The target is the Bifunctional (P)ppGpp synthetase/guanosine-3',5'-bis(Diphosphate) 3'-pyrophosphohydrolase from Bacteria, of which the chain shown may be a single domain.

Target sequence: MPTSPSRILRAVAFAADRHRFQRRKDEEASPYINHPIEVAEVLSIEAGVDDEVTLIAALLHDTVEDTETTIEEIGELFGPMVAAVVAEVTDDPTLPRNERRRIQLERAGGASREAKLVKIADKICNIRDVVSRPPTGWSFERRREYVLWAAAVAKNCAGIIPHLDTVAENELSRAMATIGNP

Starting binder, a 67-residue minibinder: QDEDREEKREFFALILEIFAKDYDEALERAKKDGSSEAARRALNFLIFALFIYYYFFLDEEEEEEEQ

Modelled complex:
């Protein structure tokens, strides 16, 4: 009988493999797996989330969007509840970027509890990254536009864990005060 | 594809509405409770709304960024 690692470690290993050639957009081009790990850390450490469905969905949240991974594959490996949450946070790749951003903003308030938590944590991490490790070539104006959109998505998901909502608000304030100030 | 000016204006109008609503809620709490935390939160959201306004209406040529 094989040793059965925790479901969290299996999700990290799966996501690390699927993102293995993907790099973040900052100047260091760090491994993409660092992002879903940070999202899960925000949920677990900063928000006190201990629900495995939410944490695994956070670790896997970009696998379908960015890799050859399918929702069906996630359902087989991690269960239907994880697959459903990942499906909620996966954009339709056939749509233009501005349409995808509009849809995220408009649909965030109707997402499941677990999907809302993943979305808030994801936006917190992205806002932090835009400030500390901005994507190569992004003007200050583009960074501010992104931060405002990301914070609006997080705001539409608010109401589940007040402390997490406060973290998101504080990151918006910090980002807007910092971007473009030498 | 490429974003046109009308589509960008509509998009940021939605975002501005969200932040303006937060400002109203925080201001009402600050008035009701006298809380310094609610007052600070209201100020932060006002600042965010002003950034959106400058980006949306004035950002093309009016000012160097200063924050």
């Amino acid at each position: 009988m094989p040793t059965s690692p925790s479901r969290i470690l299996r999700a990290v290993a799966f996501a690390a493999d699927r993102h293995r050639f993907q790099r973040r957009k900052d100047e260091e081009a760090s491994p993409y797996i660092n992002h879903p790990i940070e999202v899960a850390e925000v949920l677990s450490i900063e928000a006190g989330v201990d629900d495995e469905v939410t944490l695994i969905a956070a670790l896997l949240h970009d696998t379908v969007e960015d890799t050859e991974t399918t929702i069906e594959e996630i359902g087989e490996l991690f269960g239907p509840m994880v697959a459903a949450v990942v499906a909620e946070v996966t954009d339709d790749p056939t749509l233009p970027r501005n349409e995808r951003r509009r849809i995220q903003l408009e649909r965030a308030g109707g997402a499941s509890r677990e999907a809302k938590l993943v979305k808030i944590a994801d936006k917190i991490c992205n806002i932090r990254d835009v400030v500390s490790r901005p994507p190569t070539g992004w003007s200050f104006e583009r960074r501010r536009e992104y931060v405002l959109w990301a914070a609006a998505v997080a705001k539409n998901c608010a109401g589940i864990i007040p402390h997490l909502d406060t973290v998101a608000e504080n990151e918006l304030s910090r980002a807007m005060a910092t971007i473009g100030n030498p | 594809q490429d974003e046109d000016r009308e589509e960008k204006r509509e998009f940021f109008a939605l975002i501005l509405e969200i932040f303006a609503k937060d400002y109203d809620e925080a201001l009402e709490r600050a008035k009701k409770d006298g809380s310094s935390e609610a007052a600070r939160r209201a100020l932060n959201f006002l600042i965010f709304a002003l950034f959106i306004y400058y980006y949306f209406f004035l950002d093309e040529e009016e000012e160097e960024e200063e924050q």

Every structure and every change in binding described here is computed; nothing has been measured.

## Candidate 1: E3Y, F11W, F48Y, Y55G

Four mutations arrive together. E3 and F11 lie in the binder's first helix, F48 and Y55 in its second. The starting binder is the parent here, and the model cannot place it on the target with confidence, so none of the four old side chains can be assigned a contact.

Shown here is the binder carrying E3Y, F11W, F48Y and Y55G, which is predicted to bind about as well as the parent. The parent stays. The new Y3, W11, Y48 and G55 have no reliable placement either, so the result says little about any one of them.

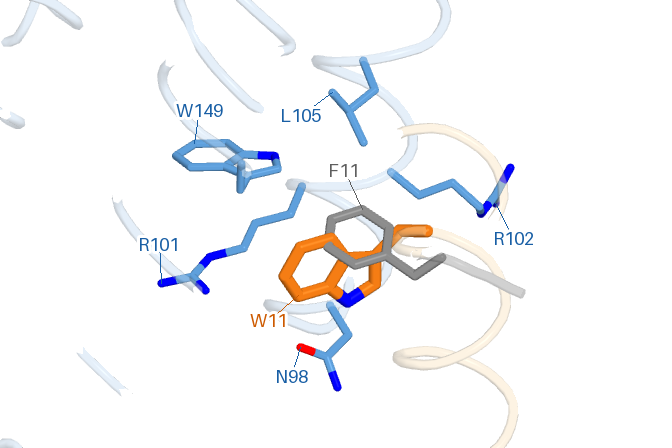
Close-up of F11W near the target's N98, R101, R102, L105 and W149, with the old side chain in gray, the new one in orange and the target's residues in blue. Throughout, dashed lines are the polar contacts of just the one model drawn; only those that persist from model to model count as bonds in the text.

## Candidate 2: E3D, N44T, E65L, Q67E

E3D, near the start of helix 1, keeps the negative charge on a shorter side chain. N44T is in helix 2, E65L swaps a charge for a greasy side chain near that helix's end, and Q67E adds a charge at the last residue. The parent is still the starting binder, with no dependable contacts at these positions.

In silico, this variant's predicted affinity is roughly on par with the parent's, and the parent is kept. The model again finds no trustworthy placement, so there are no contacts from which to judge the four changes.

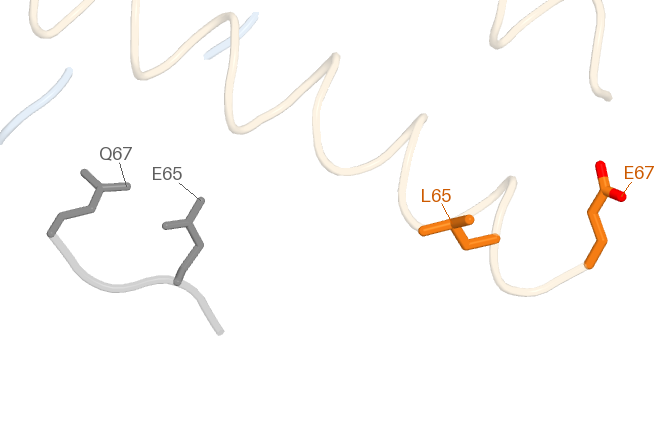
Close-up of E65L and Q67E, with the old binder laid onto the new pose and no target residue close enough to be drawn.

## Candidate 3: R41K

R41 sits in helix 2. The mutation keeps the positive charge but replaces arginine's broad, flat end group with lysine's single amine. In the parent, R41 has no contact that can be trusted.

Predicted binding strength for the R41K variant seems about level with the parent's, which is not replaced. K41 is no better placed than R41 was. This is a weak test of the position: without a reliable pose, it cannot show whether lysine could do arginine's job.

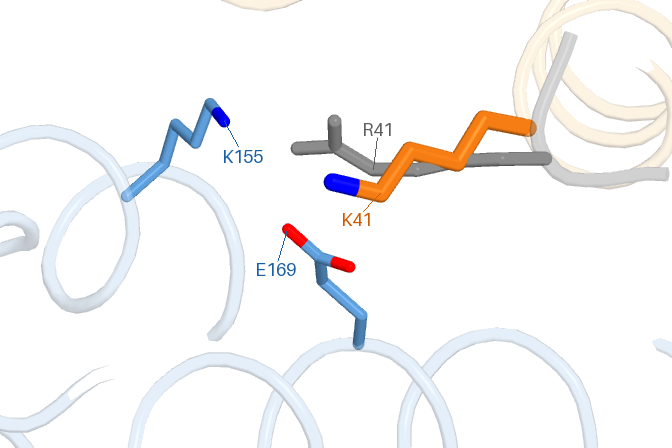
Close-up of R41K near the target's K155 and E169.

## Candidate 4: K8E

K8 is in helix 1, and this mutation reverses its charge from positive to negative. As before, the parent offers no reliable contact for the old residue.

Shown here is the binder carrying K8E, which is predicted to outperform the parent, and it becomes the new parent. E8 now makes a marginal contact with the target's N98. The target's R101 and R102 lie close by in sequence, so a negative charge may suit this neighborhood better than a positive one, though so slight a contact cannot account for the gain by itself.

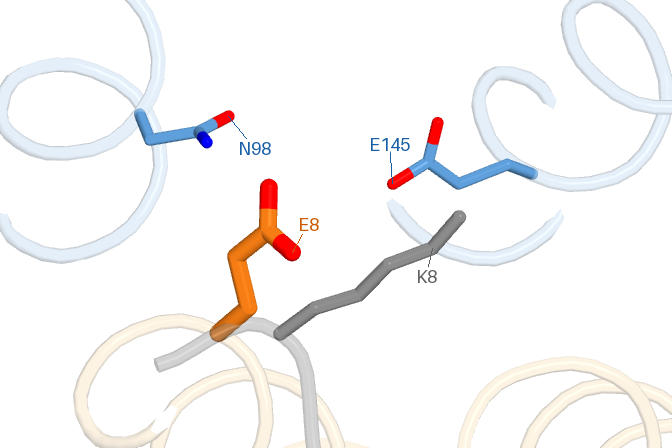
Close-up of K8E near the target's N98 and E145.

## Candidate 5: R41M

With K8E in place, the parent has a pose in which R41 can be read. It forms a salt bridge with the target's E169, hydrogen-bonds to that residue's backbone and to N170 and S173, and lies against E169 and N170. R41M removes the charge and leaves a flexible, greasy side chain.

In silico, the R41M variant's predicted affinity declines sharply relative to the parent's, so the mutation is dropped. M41 has no confidently modeled contacts. The likely reason is that methionine can neither pair with E169's charge nor replace arginine's hydrogen bonds.

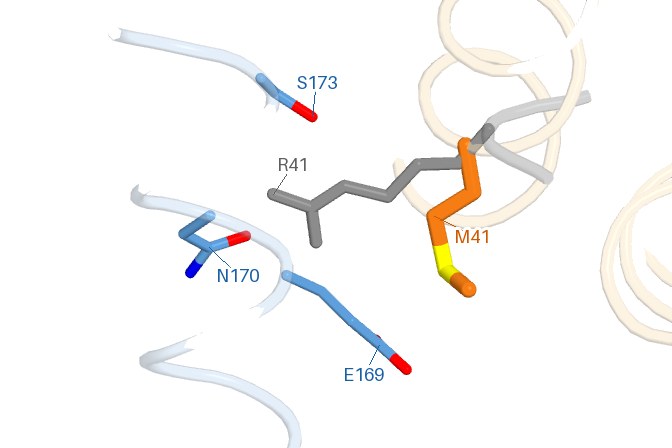
Close-up of R41M near the target's E169, N170 and S173.

## Candidate 6: F12H, R41P, F45L, F56Y

In the parent, F12 in helix 1 rests against the target's E145. The other three positions are in helix 2: R41 has the polar network just described, F45 fills a pocket lined by K155, E169, L172, S173 and M176, and F56 lies against E141. The mutations shrink or alter the aromatic groups and put a proline in place of R41.

Predicted binding strength for this variant seems far lower than the parent's, and the parent stands. None of the four new residues has a dependable contact. The loss of R41 probably contributes, since R41M alone was also predicted to be far worse, but the shares of F12H, F45L and F56Y cannot be separated.

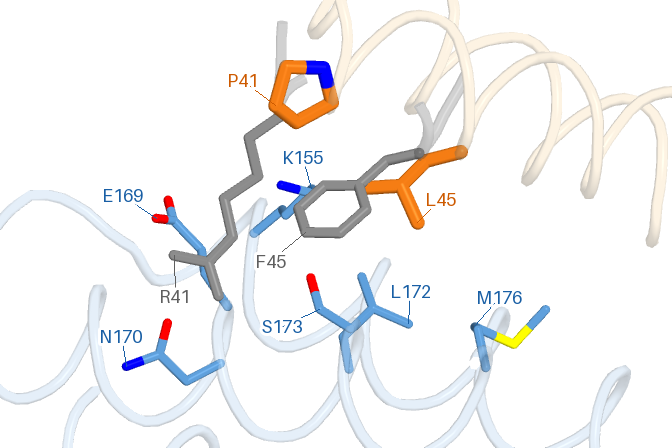
Close-up of R41P and F45L near the target's K155, E169, N170, L172, S173 and M176.

## Candidate 7: F48Y

F48, in helix 2, lies against the target's R144, L148 and M176 in the parent. Tyrosine keeps the aromatic ring and adds a hydroxyl, and here the change is tested alone.

Shown here is the binder carrying F48Y, which is predicted to underperform the parent and is not carried forward. The model no longer places Y48 with confidence. One possibility is that the added polar group is poorly accommodated in this parent, but with no reliable contacts to inspect, the cause stays open.

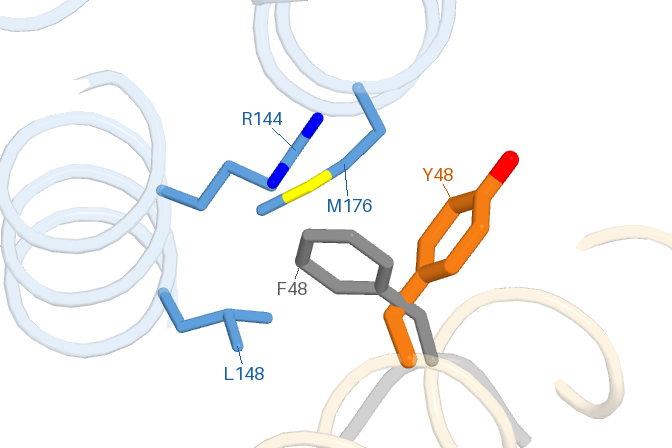
Close-up of F48Y near the target's R144, L148 and M176.

## Candidate 8: E10D, F11W, L14F, F45M

Three of these mutations are in helix 1. E10 has no lasting contact with the target in the parent, F11 lies among the target's R101, R102, L105 and W149, and L14 touches L105. The fourth, F45M, replaces the ring that sits among K155, E169, L172, S173 and M176.

In silico, this variant's predicted affinity falls far below the parent's, and the parent is retained. No reliable contacts remain at the four positions. Larger rings at 11 and 14 may crowd the surface around L105, but F45M changes another part of the interface at the same time, so the blame cannot be assigned.

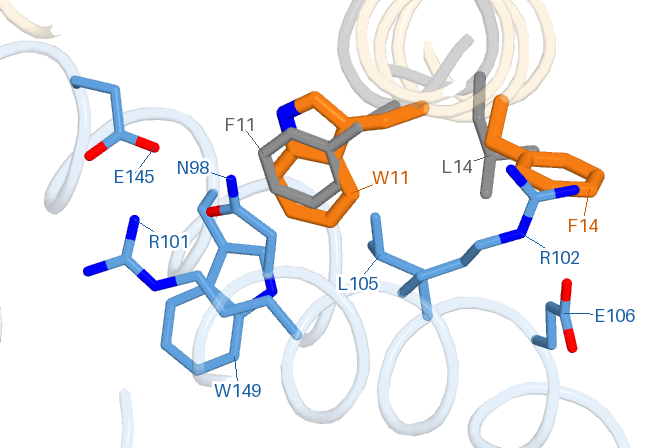
Close-up of F11W and L14F near the target's N98, R101, R102, L105, E106, E145 and W149.

## Candidate 9: E7A, I18V, F48Y, F51E

F48Y returns, now with three companions. In the parent, E7 in helix 1 and F51 in helix 2 have no lasting contact with the target. I18, in helix 1, touches the target's A152 and N156, and F48 lies against R144, L148 and M176.

Predicted binding strength for this variant seems higher than the parent's, and all four mutations are carried forward. V18 keeps A152 and exchanges N156 for K155, while Y48 holds the same three neighbors F48 had. F11 and L14 both lose their contact with L105. The contacts therefore don't explain the gain. F48Y alone was predicted to be worse, so any benefit must depend on its companions, and no single mutation can take the credit.

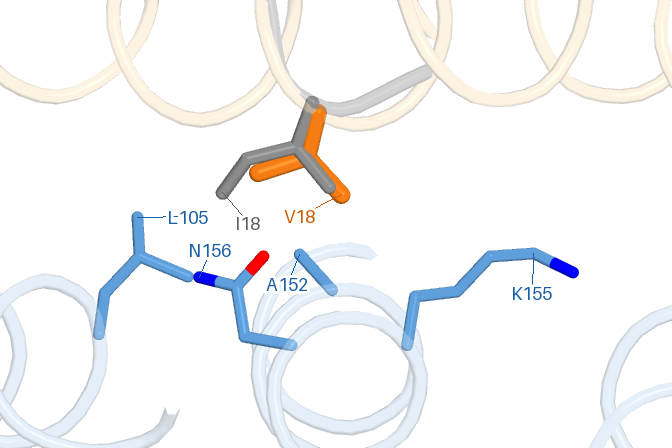
Close-up of I18V near the target's L105, A152, K155 and N156.

## Candidate 10: Y48L

Y48, now part of the parent, lies against the target's R144, L148 and M176. Y48L trades the ring and its hydroxyl for a smaller, branched, greasy side chain.

Shown here is the binder carrying Y48L, which is predicted to bind less well than the parent, so Y48 stays. L48 reaches only M176. Nearby, R41 loses its contact with N170, and F45 loses K155 and M176. A likely reason is that leucine is too small to span the surface the ring covered.

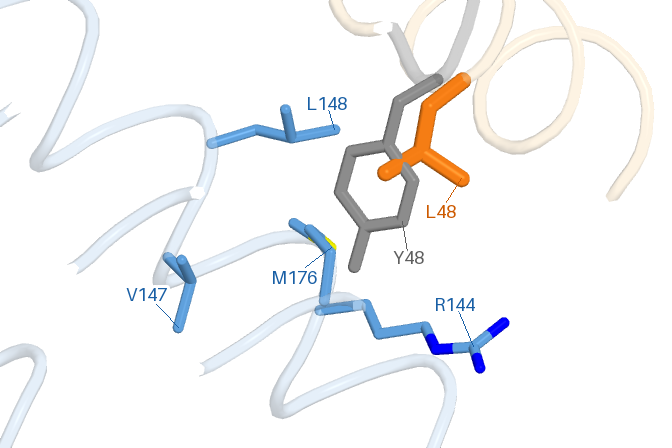
Close-up of Y48L near the target's R144, V147, L148 and M176.

## Candidate 11: F11M

In the parent, F11 of helix 1 lies against the target's R101, R102 and W149. Methionine is also greasy, but it is slimmer and more flexible than phenylalanine.

In silico, the F11M variant's predicted affinity improves over the parent's, and the mutation is carried forward. M11 keeps all three neighbors. L14 regains L105, and E8 settles against N98, although that also brings it near the like charge of E145. A flexible, unbranched side chain may simply fit better between the arginines and the tryptophan.

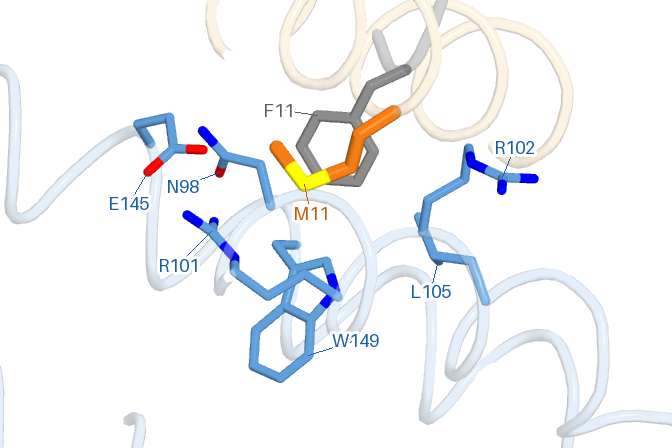
Close-up of F11M near the target's N98, R101, R102, L105, E145 and W149.

## Candidate 12: S36K

S36 is in helix 2 and has no lasting contact with the target in the parent. The mutation replaces a small polar side chain with a long, positively charged one.

Predicted binding strength for the S36K variant seems about level with the parent's, and S36 is kept. K36 doesn't make a lasting contact either, which fits a position away from the interface.

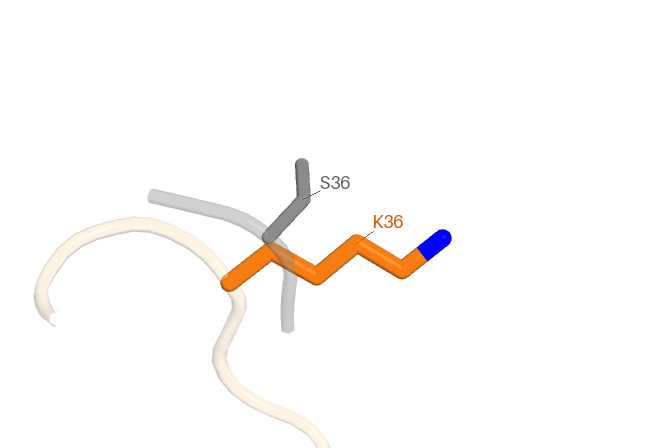
Close-up of S36K, with no target residue close enough to be drawn.

## Candidate 13: I15Y

I15, in helix 1, touches the target's W149 and A152 in the parent. Tyrosine is much larger and brings a polar hydroxyl.

Shown here is the binder carrying I15Y, which is predicted to fall far short of the parent, and the mutation is dropped. Y15 stays on W149 and gains L105 and L148, but it gives up A152, and A49 in helix 2 loses its contact with L148. New contacts thus come with a worse prediction, probably because the bulky ring disturbs a closely fitted region.

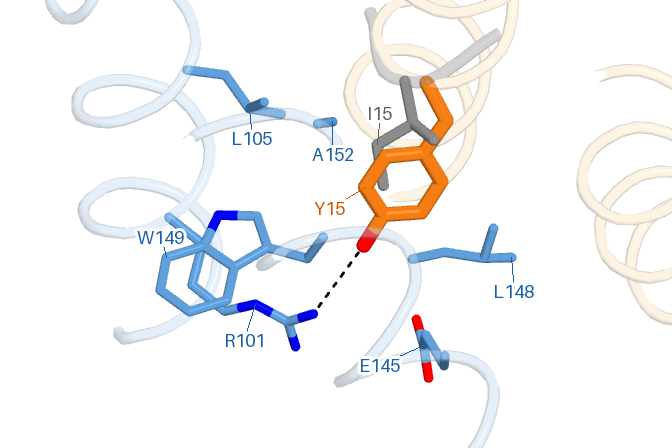
Close-up of I15Y near the target's R101, L105, E145, L148, W149 and A152.

## Candidate 14: Y48I

Position 48 is tested once more. Y48 still lies against the target's R144, L148 and M176, and isoleucine is again smaller, greasy and without a ring.

In silico, the Y48I variant's predicted affinity is about on par with the parent's, which remains in place. I48 keeps only M176, as L48 did. F19 loses A152, R41 loses its hydrogen bond to E169's backbone, and F45 loses M176. The contacts don't explain why isoleucine holds level where leucine falls behind.

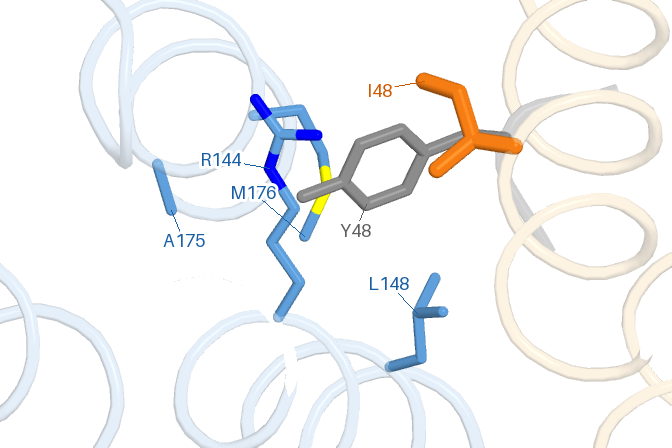
Close-up of Y48I near the target's R144, L148, A175 and M176.

## Candidate 15: A49G

A49, in helix 2, lies against the target's L148 in the parent. Glycine removes its single methyl group.

Predicted binding strength for the A49G variant seems lower than the parent's, so A49 stays. G49 only grazes L148. V18 picks up N156, while F19 loses K155. The missing methyl probably leaves L148 less well covered, and glycine also tends to loosen a helix.

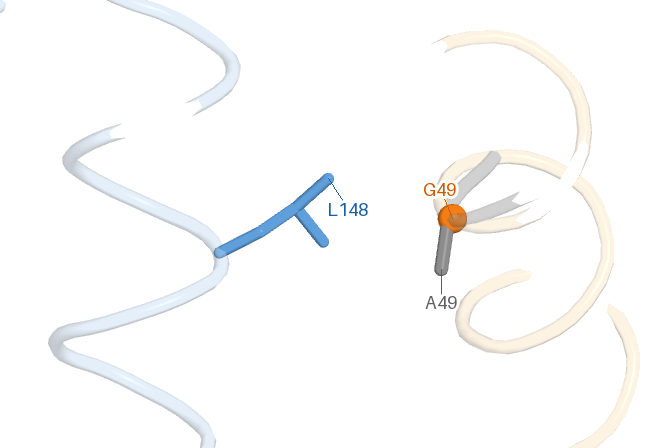
Close-up of A49G near the target's L148.

## Candidate 16: L58E

L58 is near the end of helix 2 and has no lasting contact with the target in the parent. The mutation replaces a greasy side chain with a negatively charged one.

Shown here is the binder carrying L58E, which is predicted to outperform the parent and takes its place. E58 has no lasting contact with the target either, so the contacts don't explain the gain. A charged side chain may be better suited than leucine to a position facing water.

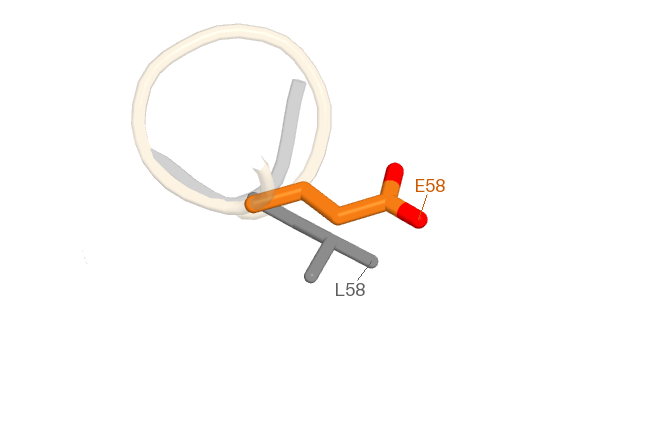
Close-up of L58E, with no target residue close enough to be drawn.

## The overall best

The L58E candidate is the best of the run. It carries K8E, E7A, I18V, F48Y, F51E, F11M and L58E, is predicted to bind far better than the starting binder, and has a confidently modeled interface.

Final binder: QDEDREAEREMFALILEVFAKDYDEALERAKKDGSSEAARRALNFLIYALEIYYYFFEDEEEEEEEQ

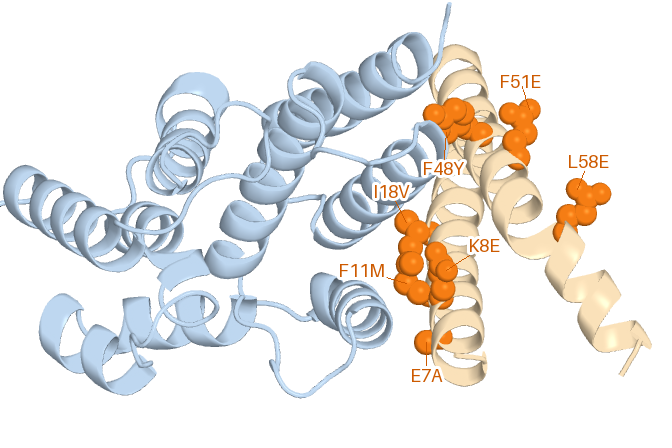
The whole final complex, with the target in pale blue, the binder in pale orange and the side chains that differ from the start shown as orange spheres.

## What this target wants from a binder

The predictions favor two helices that present a mostly greasy face with charged residues at selected points. The clearest polar anchor is R41, which pairs with the target's E169 and hydrogen-bonds to N170 and S173. Methionine there is predicted to be far worse. Lysine was tried only before a reliable pose existed, so it remains an open question.

In helix 1, position 11 favors a flexible, greasy side chain against R101, R102 and W149, with methionine predicted to be better than phenylalanine. Position 15 favors isoleucine and disfavors tyrosine, even though tyrosine finds contacts of its own. Valine is accepted at 18, but it was tested only in company. At position 8, a negative charge is favored over a positive one, despite the nearby E145. D22 forms a salt bridge with K155 in the final model and D4 hydrogen-bonds to N98, though neither was varied.

In helix 2, F45 fills the pocket around K155, L172 and M176. Its replacements failed only in groups, so its importance is likely but not isolated. Position 49 favors alanine over glycine. Position 48 depends on context: tyrosine is worse than phenylalanine when introduced alone but present in a better group, and in that later background isoleucine matches it while leucine does not.

Away from the interface, S36K changes little, while L58E is predicted to help without touching the target. The predictions therefore favor keeping R41, avoiding bulk at 15, preserving the small side chain at 49, and retesting grouped mutations one at a time before trusting any of them alone.